# Nanobody variants against a thiazole monophosphate biosynthesis protein

The target was the 4-methyl-5(B-hydroxyethyl)-thiazole monophosphate biosynthesis protein from Bacillota.

Target sequence: MAKVLAFLADGLEDVEALAVIDLLRRARVETTTVSIKDDNLVTTSHGVMLHADKKFDEINFDEYDVLFLPGGGVGTENLFNCEKLKEKILEFDKAGKTLAAICAAPSVFGRMGLLKGKKATCYPGFEEQLLGATPTGERVVTDGNYITSKGMGTAIDLGLELIKVLVSEEKSEEIAKQVQYK

Starting nanobody (VHH), numbered sequentially and not by an antibody scheme: EVQLVESGGGLVKPGGSLRLSCAASGFTISDDVMAWFRQAPGKEREFVSAIIWGDLTYYADSVKGRFTISRDNAKNSLYLQMNSLRAEDTAVYYCARDDFNLGFTLTKFYGYWGQGTLVTVSS

Here is the predicted structure of the unmutated complex.
């Protein structure tokens, strides 16, 4: 079963993070929340305090298959300015492991040049930061090992796409019904 | 009517300090994403600093450690304390408001702007 790292930074988008984490855990996909701070306590862009499961330095990255970046304006900039996270993003990319992001956070991959030649989506207005990509404007885009989504209103779509890719289409449809999405 | 009025700009020597103020009217500043941007002659307007919910702050790399954004909810005002000023900090500084609390650093996401206050850092 695939194992997921969800990275939490101050200023992250509340719903984008929690909806994806919730859906993955309903599907019994092991999902570990990781603070990029030297503190497990993270404050969302709308003032919710979250306690991450682990700090960055406590992670054995070789055990994980998916790197997920929630959005948020300040949150995305904090993720992008974390050099040790960007090193791991490059390692996941080179290993062909799954890289997921939503809202402004696809621009982390885009600004690193990792989306060249790929289709992707993002929060409207961030398309130029998807360097070399074809921004589709779709709610969720899967291209190779990259999965991107538009924003808070598409967070459930992203969680269900991740379940589809990591488990099965049947499981994704089952979870969608269980959470009353369909 | 939403209005933002910057003040506190002026001429200062390299290494000096200035405190910029932005008086807000027509809304309550306490819960909104507020930001400072600047525009040097011949350049595009660029992000300087933002303050979001819970007084979380963010800074452009070029000013981090030298500038401090803050707000005073009782005075409905936003501030930018600028220390260790350099010639490259010379610009018109703008206060901006993000009505949707998106927290983004790009100018296109800010709907309300002040008139700007000029900061000149020169020997």
């Amino acid at each position: 079963m695939a194992k997921v790292l969800a990275f939490l930074a101050d200023g992250l988008e509340d719903v984008e993070a929690l909806a994806v984490i919730d859906l993955l855990r309903r599907a019994r996909v092991e999902t570990t929340t990781v603070s990029i701070k030297d503190d497990n306590l993270v404050t969302t862009s709308h003032g919710v305090m979250l306690h991450a499961d682990k700090k960055f330095d406590e992670i054995n990255f070789d055990e994980y298959d998916v790197l997920f970046l929630p959005g948020g304006g300040v949150g995305t900039e904090n993720l992008f300015n974390c050099e040790k996270l960007k090193e791991k993003i490059l390692e996941f990319d080179k290993a062909g492991k799954t890289l997921a992001a939503i809202c402004a956070a696809p621009s982390v991959f885009g600004r690193m040049g990792l989306l060249k030649g790929k289709k992707a989506t993002c929060y409207p207005g961030f398309e130029e930061q998807l360097l070399g990509a074809t921004p589709t404007g779709e709610r969720v885009v899967t291209d190779g090992n990259y999965i991107t989504s538009k924003g808070m209103g598409t967070a459930i779509d992203l969680g269900l796409e991740l379940i589809k890719v990591l488990v099965s289409e049947e499981k994704s449809e089952e979870i969608a019904k269980q959470v009353q999405y369909k | 009517e939403v209005q933002l009025v910057e003040s506190g700009g002026g001429l200062v020597k390299p290494g000096g300090s200035l405190r910029l103020s932005c008086a807000a009217s027509g809304f309550t500043i306490s819960d909104d994403v507020m930001a400072w941007f600047r525009q040097a002659p011949g350049k595009e307007r660029e992000f300087v600093s933002a303050i979001i919910w819970g007084d979380l702050t963010y800074y452009a790399d070029s000013v981090k450690g030298r500038f401090t954004i803050s707000r005073d909810n009782a005075k409905n005002s936003l501030y930018l304390q600028m220390n260790s000023l350099r010639a490259e900090d010379t610009a018109v500084y703008y206060c901006a408001r993000d009505d949707f609390n998106l927290g983004f650093t790009l100018t296109k996401f800010y709907g309300y702007w002040g008139q700007g206050t000029l900061v000149t850092v020169s020997s």

All structures and effects on binding were computed predictions, not measurements.

1. The nanobody change T105R gave a large predicted loss. T105 had only grazed target E77, and with arginine the binder could not be placed reliably. A positive charge near a glutamate might look attractive, but the long side chain may have lacked room. The starting design remained the parent sequence.

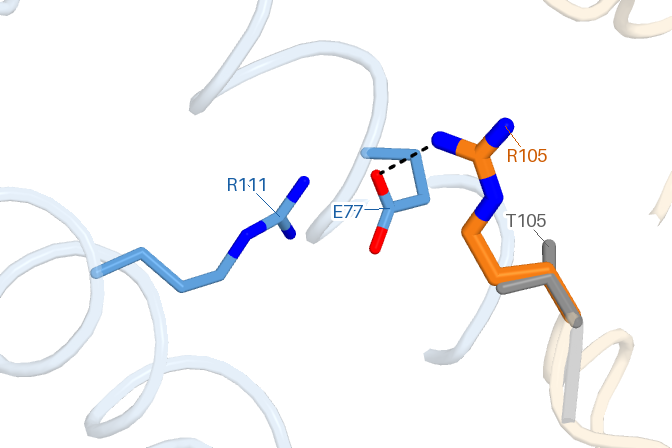
T105R near target E77 and R111, with the old side chain in gray, the new one in orange and target residues in blue. Each close-up shows one of several predicted models, with close polar atoms joined by dashes; the text counts only contacts that most of the models share.

2. With G103L and F104N together, computed binding went down. Binder G103 had made a backbone-to-backbone hydrogen bond with target V74, while F104 lay against target G72, G73, C103, A104, Y123 and F126. The variant had no dependable pose. Leucine may have crowded the backbone pairing, but the two effects could not be separated, and neither change was kept.

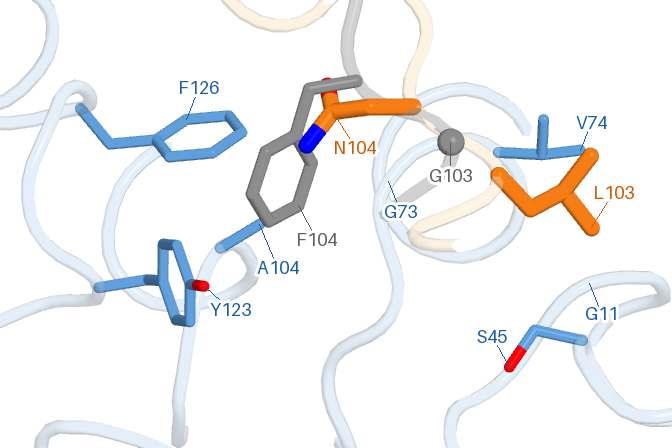
G103L and F104N among target residues including G73, V74, Y123 and F126.

3. L106V made the modelled interaction much weaker. The leucine had rested on target F126, and the valine variant found no convincing position on the target. Valine is shorter and branches closer to the backbone, so it may have fallen short of the ring or distorted the CDR3 loop.

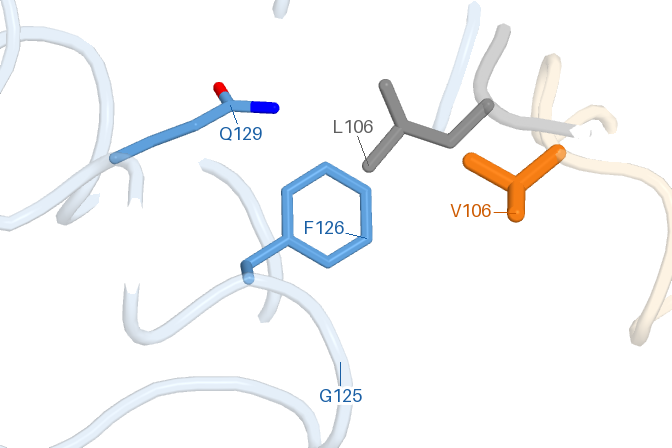
L106V beside target G125, F126 and Q129.

4. F100V was predicted to be beneficial and entered the parent sequence. In CDR3, F100 had made no consistent contact with the target, whereas valine brushed target Y123. So light a contact hardly explained the gain; the smaller residue may have let the loop settle better.

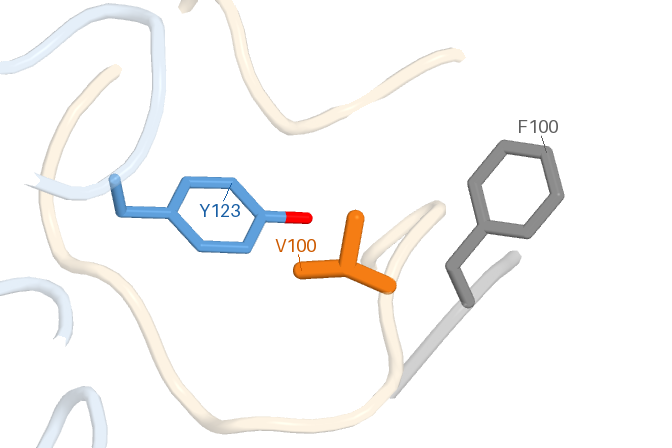
F100V next to target Y123.

5. Combining V100L with T105H produced a predicted loss. Binder L100 gave up the light contact with target Y123. H105 hydrogen-bonded to target E77 and Q129 and leaned on E77 and F126, where threonine had scarcely reached E77. Elsewhere, binder L56 picked up target T43, but binder Y58 lost its hydrogen bond to target N81. The new polar contacts may not have repaid those losses and the cost of displacing water. Both changes were dropped.

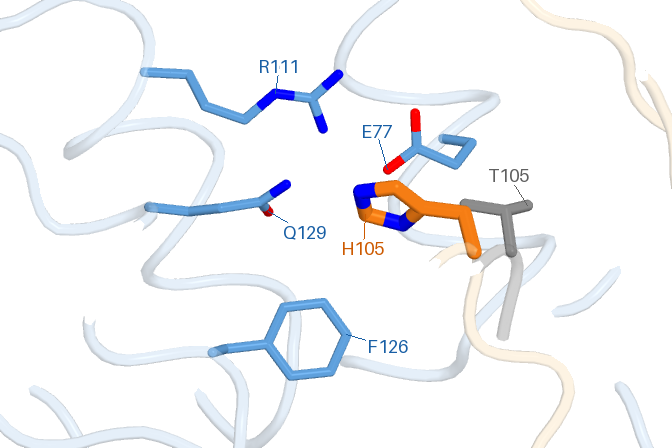
T105H with target E77, R111, F126 and Q129.

6. Computed binding went up with W53F and F104A, and both were carried forward. In CDR2, F53 stayed against target H46 but lacked the tryptophan's hydrogen bond to that residue's backbone and its contact with G47. In CDR3, alanine only skimmed target G73 and F126, where phenylalanine had covered G72, G73, C103, Y123 and F126. Binder L102, however, now reached target F126. Removing bulk may have let the loop seat better, although neither change could be credited alone.

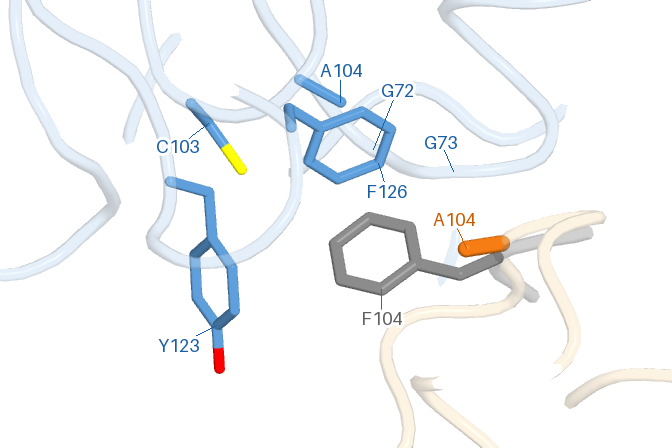
Binder F104A facing target G72, G73, C103, A104, Y123 and F126.

7. L106P was predicted to be deleterious. In the new parent sequence, L106 lightly touched target F126 and Q129, and proline kept only the faint Q129 contact. Besides losing touch with the aromatic ring, proline restricts the backbone, which may have strained CDR3.

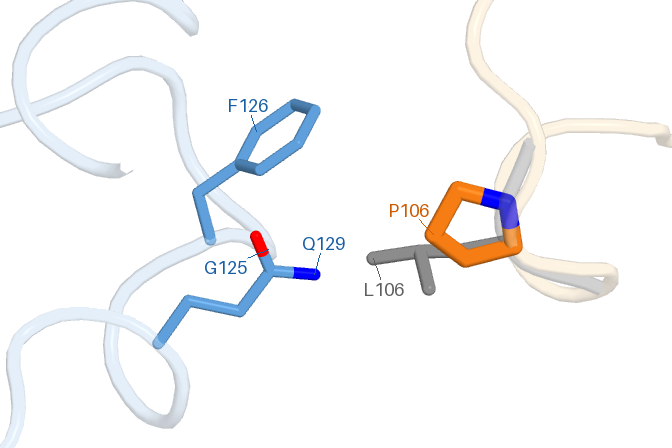
L106P near target G125, F126 and Q129.

8. Y58R sent computed binding sharply down. This CDR2 tyrosine had lain across target V74, E77 and N78 and hydrogen-bonded to N81. With arginine, no trustworthy complex emerged. A flexible, charged chain probably could not replace a flat ring tipped with a hydroxyl, even with E77 nearby.

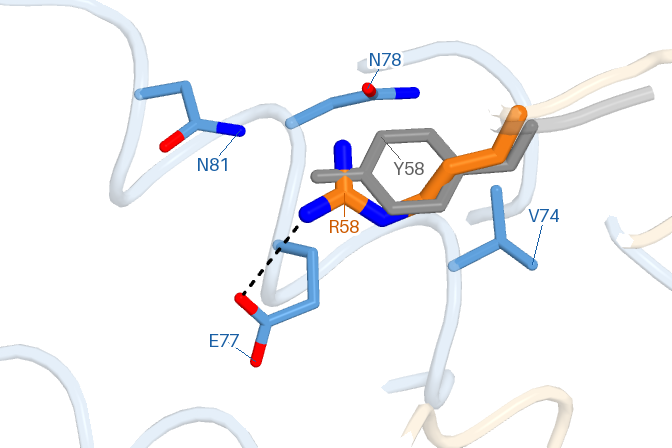
Y58R with target V74, E77, N78 and N81.

9. The modelled interaction became far weaker with L102W. Leucine had sat against target Y123 and F126 while its backbone hydrogen-bonded to that of target G73. Tryptophan kept both aromatic neighbours and spread onto target G72, G73 and A104, and binder N101 gained a backbone hydrogen bond to target H46. The bond to G73 disappeared, however, suggesting that the large ring displaced a backbone pairing worth more than the added contacts.

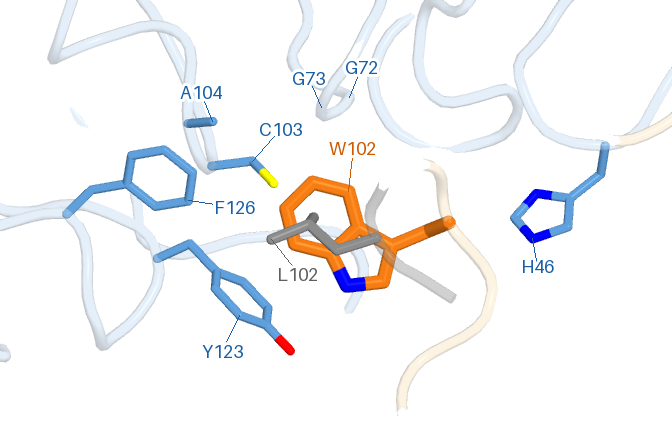
L102W among target residues including H46, G73, Y123 and F126.

10. I52V and F109R together brought a large predicted loss. Binder I52 in CDR2 had contacted target S45 and V74, and F109 in CDR3 had covered the target stretch from Y123 to F126. The variant's placement was uncertain. Either shortening the first side chain or putting a charge on this largely nonpolar stretch could have been responsible.

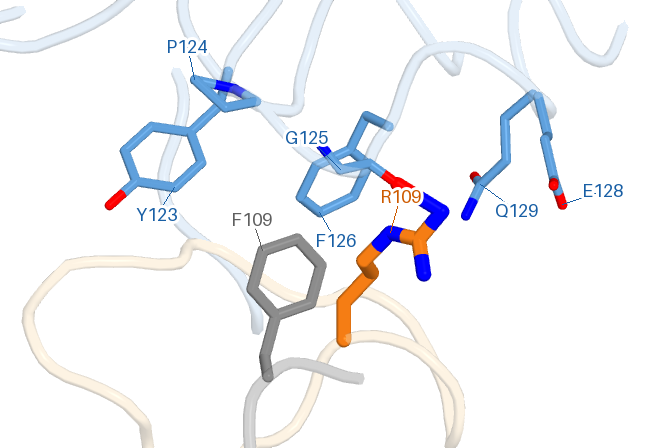
F109R beside target Y123 to F126, E128 and Q129.

11. The pair L106W and F109Y was predicted to be strongly deleterious. W106 pressed on target F126 and Q129, which leucine had only brushed. Y109 retained packing against target Y123, G125 and F126, lost it at P124, and hydrogen-bonded to the backbone of P124, G125 and F126. These richer contacts did not explain the result. Crowding by tryptophan or the cost of burying a hydroxyl may have contributed.

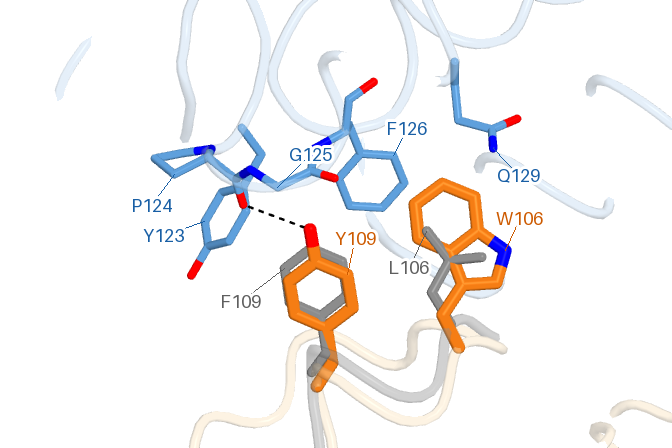
L106W and F109Y with target Y123 to F126 and Q129.

12. With F109A alone, computed binding fell steeply. Alanine removed the ring that had lain over target Y123, P124, G125 and F126, and the binder no longer had a well-defined pose. This round isolated position 109 and suggested that its broad nonpolar contact was an anchor.

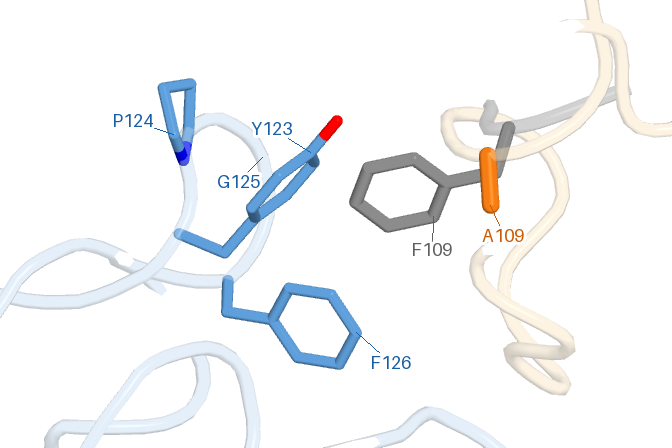
F109A facing target Y123, P124, G125 and F126.

13. Y58T with G103P greatly weakened the modelled interaction, leaving no reliable arrangement to inspect. Threonine was probably too short to span target V74, E77, N78 and N81 as tyrosine had. Proline, rigid and lacking an amide hydrogen, may also have disrupted the backbone bond between binder G103 and target V74.

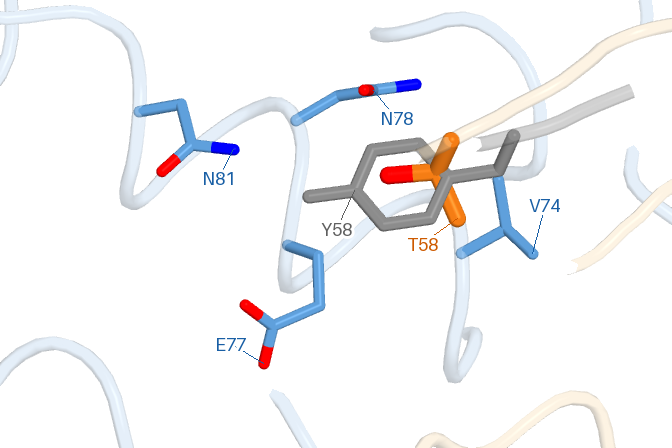
Y58T near target V74, E77, N78 and N81.

14. A large predicted loss followed G103I and K108H. In the parent sequence, G103 paired with the backbone of target V74, while K108 lay along target G125 and hydrogen-bonded to its backbone. The variant could not be positioned with confidence. Isoleucine may have obstructed the close backbone approach, and histidine may have lacked lysine's reach, but neither was tested alone.

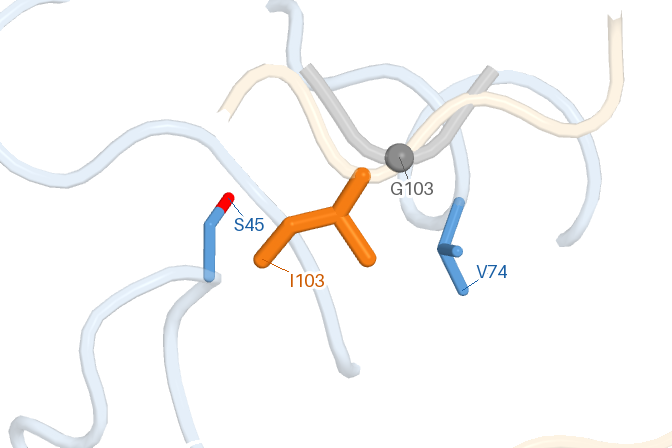
G103I beside target S45 and V74.

15. F53H was predicted to be neutral. Histidine rested against target H46 as phenylalanine had, suggesting that either ring could serve here despite their different polarity. The parent sequence kept F53.

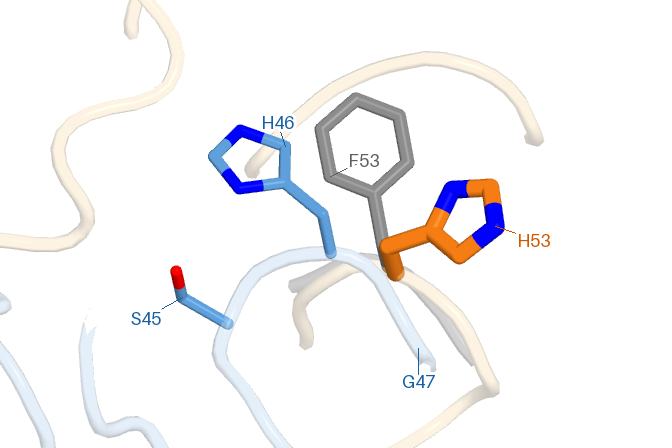
F53H with target S45, H46 and G47.

16. D32Y and I52L made the modelled interaction stronger, and both were kept. Binder position 32, in CDR1, had no persistent target contact before or after. L52 met target S45 and V74 as isoleucine had, while binder L56 gained contact with target T43. Leucine's different branching may have adjusted how CDR2 sat, though an indirect effect of Y32 remained possible.

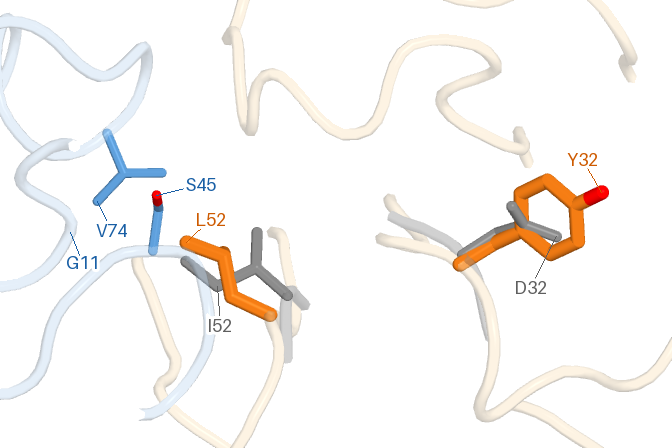
D32Y and I52L, shown with target G11, S45 and V74.

The best design overall came from round 16 and carried D32Y, I52L, W53F, F100V and F104A. Its computed binding was far better than that of the starting nanobody, and its interface was predicted with confidence.

Final sequence: EVQLVESGGGLVKPGGSLRLSCAASGFTISDYVMAWFRQAPGKEREFVSAILFGDLTYYADSVKGRFTISRDNAKNSLYLQMNSLRAEDTAVYYCARDDVNLGATLTKFYGYWGQGTLVTVSS

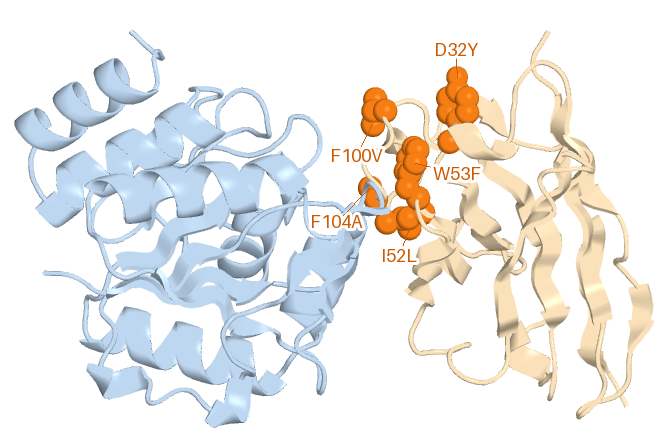
The whole final complex, with the target in pale blue, the binder in pale orange and side chains that differ from the start as orange spheres.

Against this target, the predictions favored a CDR3 whose L102 and G103 paired backbone to backbone with target G73 and V74. Around target Y123 to F126, they favored leucines at binder positions 102 and 106 and phenylalanine at 109, with K108 reaching the backbone of target G125. In CDR2, the preferred residues were tyrosine at 58, for its ring and its hydrogen bond to target N81, and aliphatic side chains at 52 and 56, the former against target S45 and V74 and the latter against D10 and T43. A modest ring at binder 53 sufficed against target H46. Valine was favored over phenylalanine at binder 100, and alanine served at 104, though it was tested only alongside W53F.

The predictions disfavored arginine at binder 58 or 105, tryptophan at 102, valine or proline at 106, and alanine at 109. Every variant that replaced G103 or made position 109 more polar also fared worse, although each carried a second change. Larger side chains that added contacts repeatedly accompanied predicted losses, so the favored approach was to preserve the backbone pairing and the aromatic anchors at 58 and 109 without crowding them.